Substitutions in a nanobody against a bacterial polymerase beta nucleotidyltransferase domain-containing protein

The target is a bacterial polymerase beta nucleotidyltransferase domain-containing protein, with this sequence: MEKNLKVNDEYKILLEKELKRIVQNIKLNYNPNKIILFGSLADGKPSRESDIDLIVIKETKENPWKRIEKVDCFIDHSIPVELLVYTPEEIEERIRMNDFFVKEILEKGKVLYER

The starting nanobody, numbered sequentially along its chain, is: EVQLVESGGGLVQPGGSLRLSCAASGRTFSSYNMAWFRQAPGQEREFVAGITGNGGKTLYADSVRGRFTNSRDNSKNTLYLQMNSLRAEDTAVYYCAALPRRFRYALFSDMYMHYWGQGTLVTVSS

Computed backbone of the complex, before any changes:
Amino acid sequence: MEKNLKVNDEYKILLEKELKRIVQNIKLNYNPNKIILFGSLADGKPSRESDIDLIVIKETKENPWKRIEKVDCFIDHSIPVELLVYTPEEIEERIRMNDFFVKEILEKGKVLYER
Amino acid sequence: EVQLVESGGGLVQPGGSLRLSCAASGRTFSSYNMAWFRQAPGQEREFVAGITGNGGKTLYADSVRGRFTNSRDNSKNTLYLQMNSLRAEDTAVYYCAALPRRFRYALFSDMYMHYWGQGTLVTVSS
Repeated sequence: MEKNLKVNDEYKILLEKELKRIVQNIKLNYNPNKIILFGSLADGKPSRESDIDLIVIKETKENPWKRIEKVDCFIDHSIPVELLVYTPEEIEERIRMNDFFVKEILEKGKVLYER
Repeated sequence: EVQLVESGGGLVQPGGSLRLSCAASGRTFSSYNMAWFRQAPGQEREFVAGITGNGGKTLYADSVRGRFTNSRDNSKNTLYLQMNSLRAEDTAVYYCAALPRRFRYALFSDMYMHYWGQGTLVTVSS
């Protein structure tokens, strides 16, 4: 019996449904410039251990931890979510620095929302 | 609170090796993901290497992959960076940094680190 394969398919559907809810909540309550999905869900290879991994781009003067705290208050989720919040200016700076992580996200990430 | 102290920096010729250490105190070491960052004069601080709190995954900037090895010894509360085949462009102040283990991808970003060491200087020069 391929019980694990069937459960993984059901989990993938749950992940995608939850992702849509989270994106809408962030869009409506935080009004970001862009939301980018990355990690295993963006690669199309989710597993039972997969989280929802998001980059949120938002013009703000808040420090990075305050940004995460604020966004976390807007989402209600049953699946683990990791959020990083950058400003557009920080993204530009990281590109100039050849920051491999930011460049990989911009190249390979899936844009879920852009204002 | 966690205190981080780097050591092992110095002057080395191109092609040489150095081993950096970062001693941590204060809290349970295994509760933190750890990273090395570096900053050359006039440059922005950049990620070098990271390692998860349970020591299961190591991450490297492309510029150092294959030359540097990041490791941790949780029994000694110490993070290590073995630097081989050193080049002039590796000259920088090297910083040890830590953030809570639950944050995997924030490990790549200096602006999310909770704790920083004061740095140790590595100079690669003929």

All structures and binding effects are computational predictions, with no experimental measurements behind them.

Y105W+Y112K is predicted to weaken the interaction greatly relative to the starting design. Both positions lie in the binder's CDR3 loop. Tyr105 rests against target Phe38, Asp53, Glu82 and Phe101. Tyr112 sits among target Pro64, Trp65, Ile68 and Leu84, with a backbone hydrogen bond to Trp65 and a side-chain bond to the Val85 backbone. The variant cannot be placed reliably on the target. Lysine probably suits that nonpolar pocket poorly, although the bulkier Trp105 may also contribute.

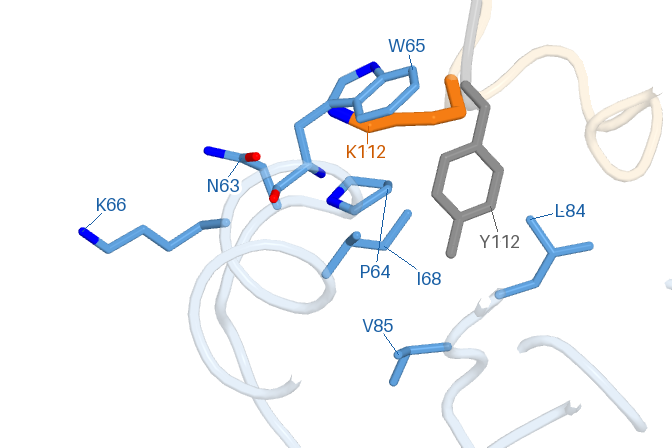
Y112K overlaid on the earlier pose near target Pro64, Trp65, Ile68 and Leu84, with the old side chain gray, the new one orange and target residues blue. Dashes in these pictures mark polar contacts in a single prediction; the text goes by what most predictions agree on, which may be fewer bonds.

With R104G+Y112V, predicted target engagement falls far below that of the starting design, and no dependable binding position emerges. The binder's Arg104, also in CDR3, forms salt bridges with target Asp51, Asp53 and Glu82, which glycine cannot supply. Val112 stays nonpolar but lacks tyrosine's reach and hydroxyl. Either loss could account for the result.

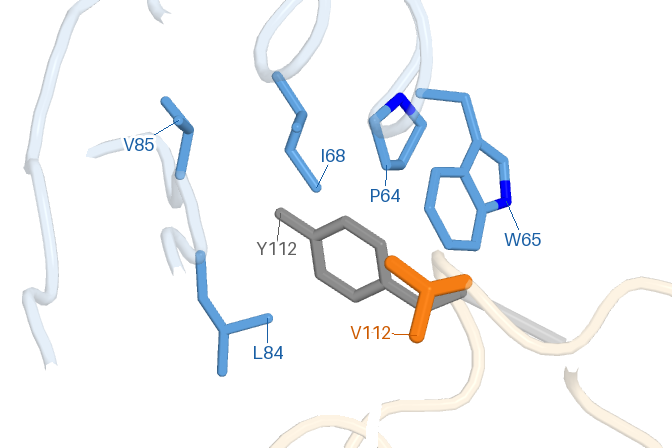
Y112V overlaid on the earlier pose beside target Pro64, Trp65, Ile68, Leu84 and Val85.

The binder carrying Y105F+Y112R+H114Y is predicted to underperform the starting design by a wide margin. Its Phe105 keeps a ring but loses the hydroxyl, Arg112 brings charge to the nonpolar pocket, and Tyr114 replaces a CDR3 histidine that touches and hydrogen-bonds to target Trp65. The modelled placement is too uncertain to show new contacts, and the substitutions' effects cannot be separated.

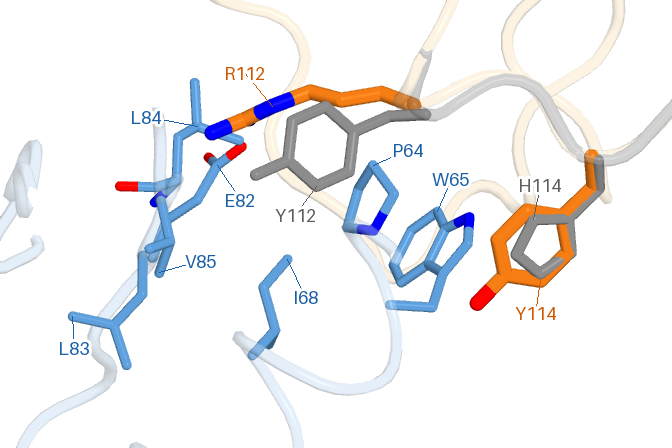
Y112R and H114Y overlaid on the earlier pose around target Trp65, Ile68, Leu84 and Val85.

Predicted binding with S109Q improves. The binder's Ser109, in CDR3, only grazes target Tyr86 and Arg94. Gln109 hydrogen-bonds to both and to target Asp99, and lies against target Tyr86 and Phe101. The longer side chain appears to span a gap that serine leaves open, with an amide that can both donate and accept hydrogen bonds. This becomes the best design so far, and S109Q is carried forward.

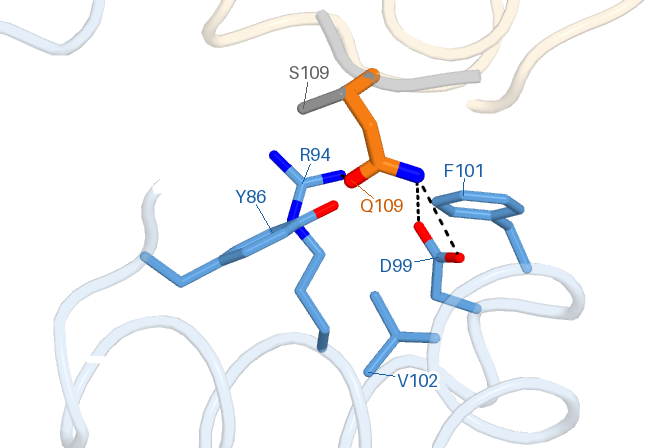
S109Q among target Tyr86, Arg94, Asp99 and Phe101.

R104H+M111Q is expected to weaken the interaction severely compared with the best design so far. In that design, the binder's Arg104 holds target Glu82 through a backbone hydrogen bond, and Met111, in CDR3, nestles against target Pro64, Tyr86 and Glu90. Histidine is shorter than arginine and usually uncharged, while glutamine puts a polar amide in place of methionine's nonpolar end. The variant has no trustworthy pose, so which change matters more is unclear.

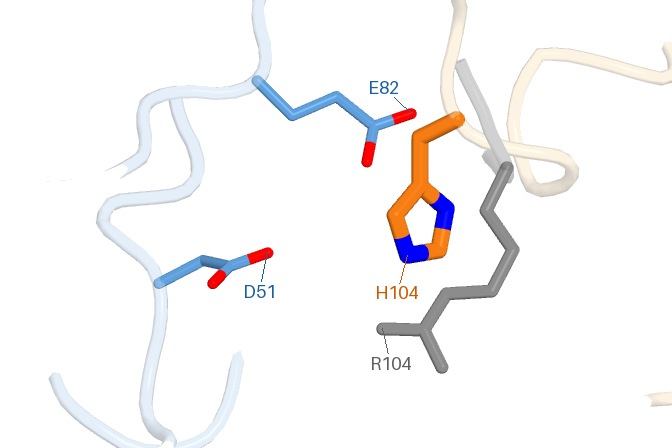
R104H overlaid on the earlier pose near target Asp51 and Glu82.

The computed effect of R102Q+Y112I on target engagement is a large reduction, leaving the binder's position uncertain. Its CDR3 residue Arg102 only brushes target Ile68, whereas Tyr112 is deeply engaged, making Y112I the likelier cause. If so, nonpolar character is not enough at position 112, where isoleucine offers neither a flat ring nor a hydroxyl for the target's Val85 backbone.

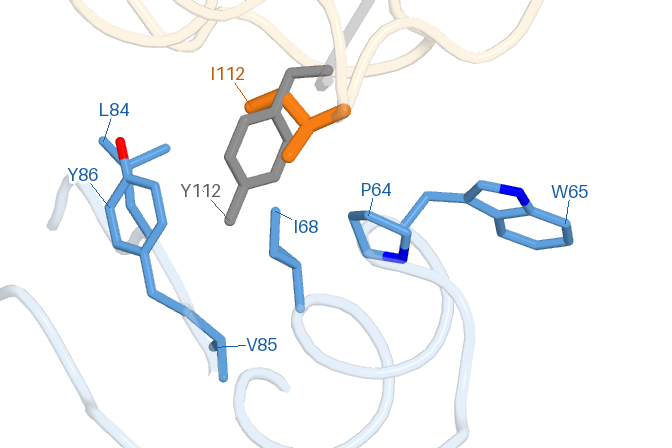
Y112I beside target Pro64, Trp65, Ile68, Leu84 and Val85.

In the predictions, Y105V+Y112R performs far below the best design so far and yields no credible arrangement of the complex. The binder's short Val105 is unlikely to cover the surface that tyrosine spans between target Phe38 and Phe101. Arg112 again sets a charged group against the nonpolar pocket at target Trp65, and both changes plausibly cost binding.

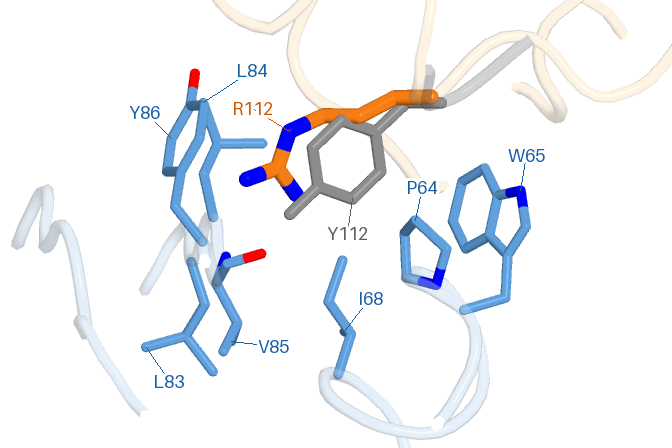
Y112R overlaid on the earlier pose among target Pro64, Trp65, Ile68 and Leu84.

Modelled binding with M111E worsens sharply, and this substitution alone is enough to make the pose unreliable. The binder's Met111 lies against target Pro64, Tyr86 and Glu90. Glutamate would press a carboxylate onto the proline and tyrosine rings and close to another negative charge. Repulsion and the cost of shedding water are likely explanations.

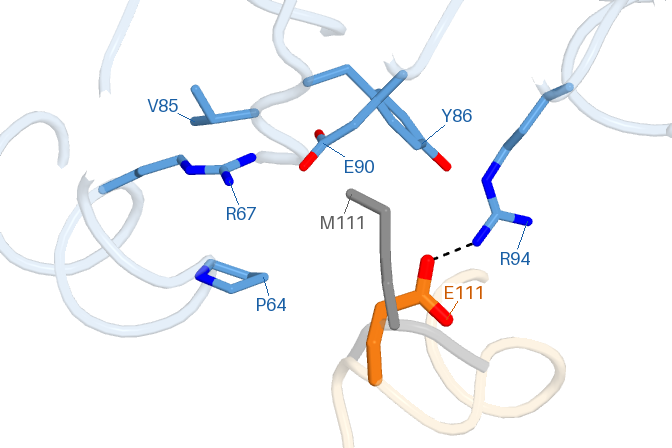
M111E near target Pro64, Tyr86, Glu90 and Arg94.

L99A+R104K+M111F is predicted to strengthen the interaction. The binder's Phe111 keeps methionine's contacts with target Pro64, Tyr86 and Glu90 and extends to Arg94, consistent with a site that favors broad nonpolar side chains. Lys104 retains the backbone bond to target Glu82 and also leans against that residue. Ala99, in CDR3, largely gives up leucine's contact with target Trp65.

Elsewhere, binder Ala106 meets target Trp65, binder Tyr105 meets target Leu84, and framework Ala61 meets target Phe100, while binder Gln109 loses touch with target Phe101. No one substitution can be credited, and all three are carried forward in the best design so far.

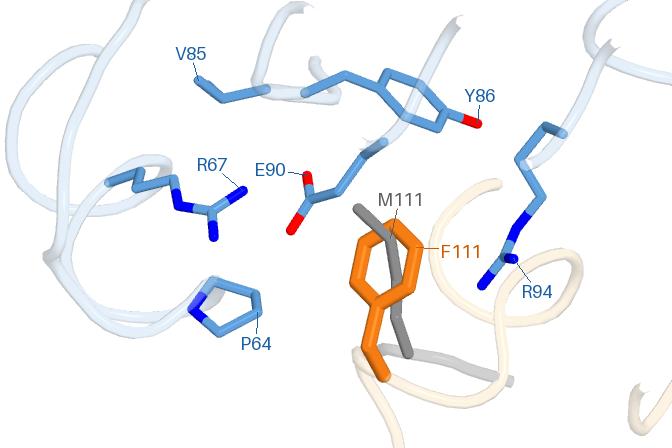
M111F among target Pro64, Tyr86, Glu90 and Arg94.

With F108Y+H114I, predicted target engagement rises far above that of the best design so far. The binder's Tyr108, in CDR3, keeps the aromatic contacts that phenylalanine makes with target Phe100 and Phe101. Ile114 loses histidine's hydrogen bond to target Trp65 and scarcely reaches that ring. Meanwhile, binder Phe103 shifts from target Trp65 to Glu82, and binder Lys104 gains a salt bridge with Glu82. Contacts at the substituted positions do not explain so large a gain, which may come from the loop settling differently. Both substitutions are kept.

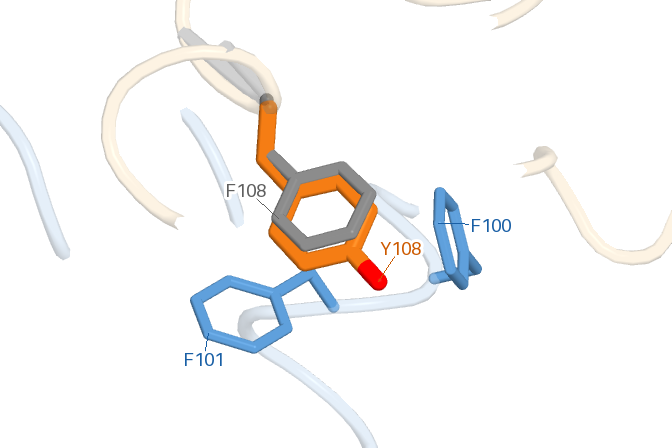
F108Y beside target Phe100 and Phe101.

The binder with Y112D is predicted to fall well short of the best design so far, with no well-defined placement on the target. Aspartate removes the ring that sits among target Pro64, Trp65, Ile68 and Leu84, introduces charge there, and is probably too short to reach the Val85 backbone. Made alone, this substitution shows directly that the prediction is sensitive to position 112, as the earlier combinations suggest.

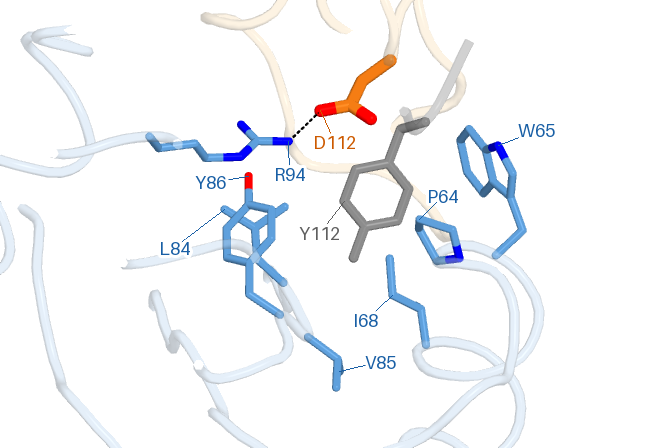
Y112D among target Pro64, Trp65, Ile68, Leu84 and Val85.

Predicted binding with F103S holds about level. The binder's Phe103, in CDR3, lies across target Ile68, Asp72, Glu82 and Leu83. Serine instead hydrogen-bonds to Glu82 and the Leu83 backbone, and neighboring binder Arg102 gains a bond to the backbone of target Val81. These polar contacts along a target strand seem to offset the lost ring. The substitution is not carried forward.

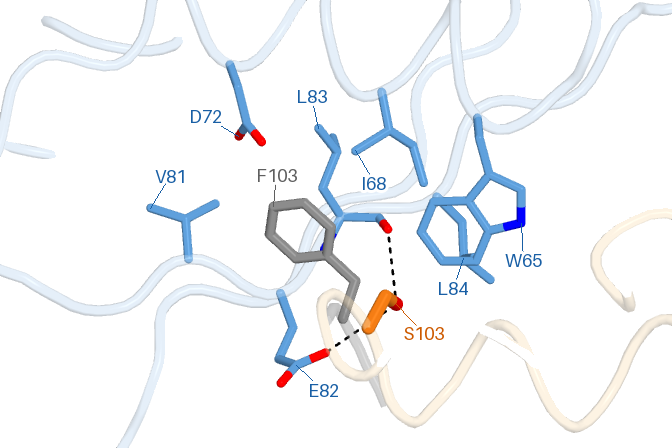
F103S near target Ile68, Asp72, Glu82 and Leu83.

F103S+D110P+M113L, all in CDR3, leaves the modelled strength of the interaction essentially unchanged. The binder's Ser103 and Arg102 again bond to the backbone of target Leu83 and Val81, respectively. Pro110 trades aspartate's salt bridge with target Arg94 for simple contact, and position 113 has no lasting target contact with either side chain. Binder Ile114 moves against target Trp65, while binder Ala61 loses target Phe100 and binder Lys104 loses its salt bridge to target Asp51. Those salt bridges thus appear dispensable in this combination, which is not adopted.

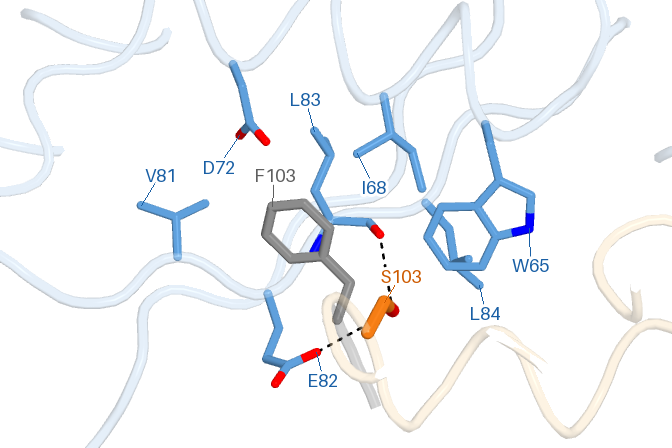
F103S, from the F103S+D110P+M113L design, near target Val81, Glu82 and Leu83.

K104R+Y108R is computed to reduce target engagement drastically, and the complex can no longer be modelled with confidence. The binder's Lys104 pairs with target Asp51 and Glu82, and Tyr108 rests against target Phe100 and Phe101. Arginine at 104 keeps the charge and is tolerated in earlier designs. The more probable cause is therefore Arg108, which replaces an aromatic contact with a flexible, charged side chain, although it is not tested alone.

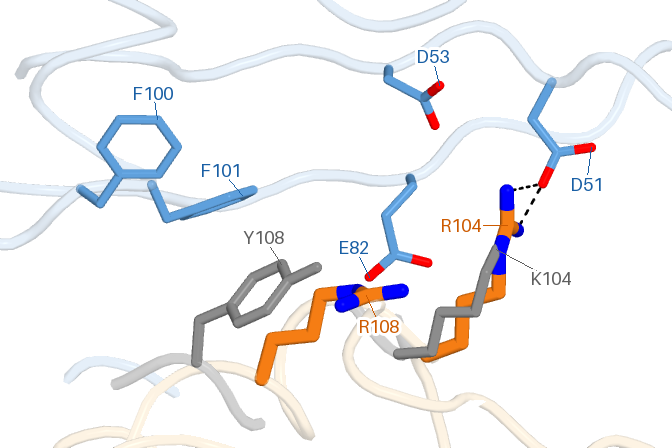
K104R and Y108R overlaid on the earlier pose near target Asp51, Asp53, Glu82, Phe100 and Phe101.

The I114Y binder is predicted to underperform the best design so far. Its Tyr114 makes real contact with target Trp65, which isoleucine hardly reaches, so the contacts do not explain the decline. A ring here may hinder the way CDR3 settles, which would also fit the gain that accompanies replacement of His114. More contact evidently does not guarantee better predicted binding.

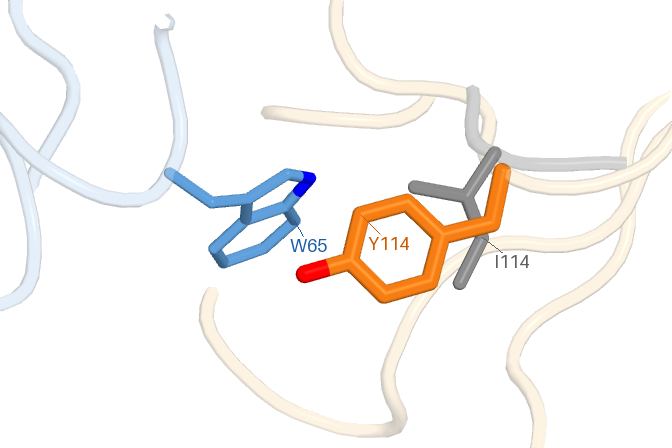
I114Y beside target Trp65.

Expected binding with R102H+Y105M worsens. The binder's Arg102, which forms a salt bridge with target Asp72 in the best design so far, gives way to a histidine lying against target Trp65. Met105 loses tyrosine's contact with target Phe38 but keeps Glu82 and Leu84, adds Asp53, Ile55, Leu83 and Phe101, and makes a backbone bond to Glu82. Framework Glu44 also no longer sits near the like-charged target Glu93. The lost salt bridge or the lost ring may outweigh these apparent gains.

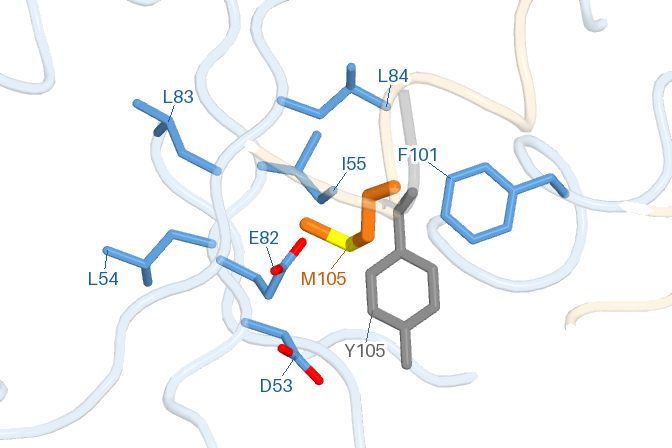
Y105M among target Asp53, Ile55, Glu82, Leu84 and Phe101.

F103Y has little effect on the predicted strength of the interaction. The binder's Tyr103 keeps the contacts with target Ile68, Asp72, Glu82 and Leu83, adds His77 and Val81, and hydrogen-bonds to Asp72 and His77. Those bonds may merely replace bonds to water. As with serine, the position tolerates the change without clear benefit, and Phe103 stays.

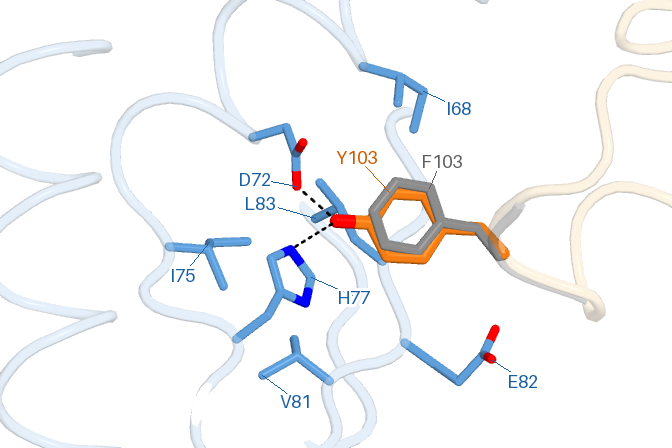
F103Y near target Ile68, Asp72, His77, Val81 and Glu82.

The best design overall carries L99A+R104K+F108Y+S109Q+M111F+H114I. It is predicted to bind far better than the starting design, with a confidently modelled interface, and its sequence is: EVQLVESGGGLVQPGGSLRLSCAASGRTFSSYNMAWFRQAPGQEREFVAGITGNGGKTLYADSVRGRFTNSRDNSKNTLYLQMNSLRAEDTAVYYCAAAPRRFKYALYQDFYMIYWGQGTLVTVSS

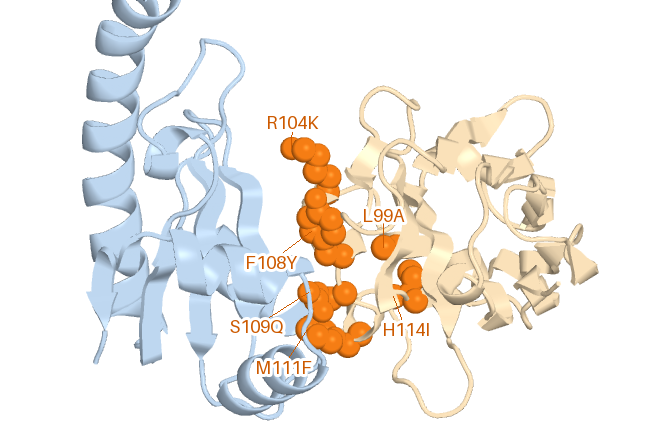
The final complex, with the target pale blue, the binder pale orange and side chains that differ from the start shown as orange spheres.

Against this target, the predictions favor a CDR3 loop anchored by aromatic side chains. Binder position 112 is best left as tyrosine, filling the pocket at target Pro64, Trp65, Ile68 and Leu84 and bonding to the Val85 backbone. The favored design also has a ring at 108 against target Phe100 and Phe101, a large nonpolar residue at 111 against target Pro64 and Tyr86, and tyrosine at 105 near target Phe38 and Leu84. Framework Phe47 and Ala61 add contact with target Phe100.

Around these anchors, the predictions favor glutamine at binder position 109, bonding to target Tyr86 and Arg94, the only gain traced to a single substitution. Positive side chains at binder positions 102 and 104 complement target Asp72, Asp51 and Glu82, though their individual worth is untested. Binder position 103 accepts phenylalanine, tyrosine or serine. The changes to avoid are negative charge at 111 or 112, tyrosine in place of isoleucine at 114 and, on the evidence of combined substitutions, arginine at 108 and positively charged or aliphatic replacements for Tyr112.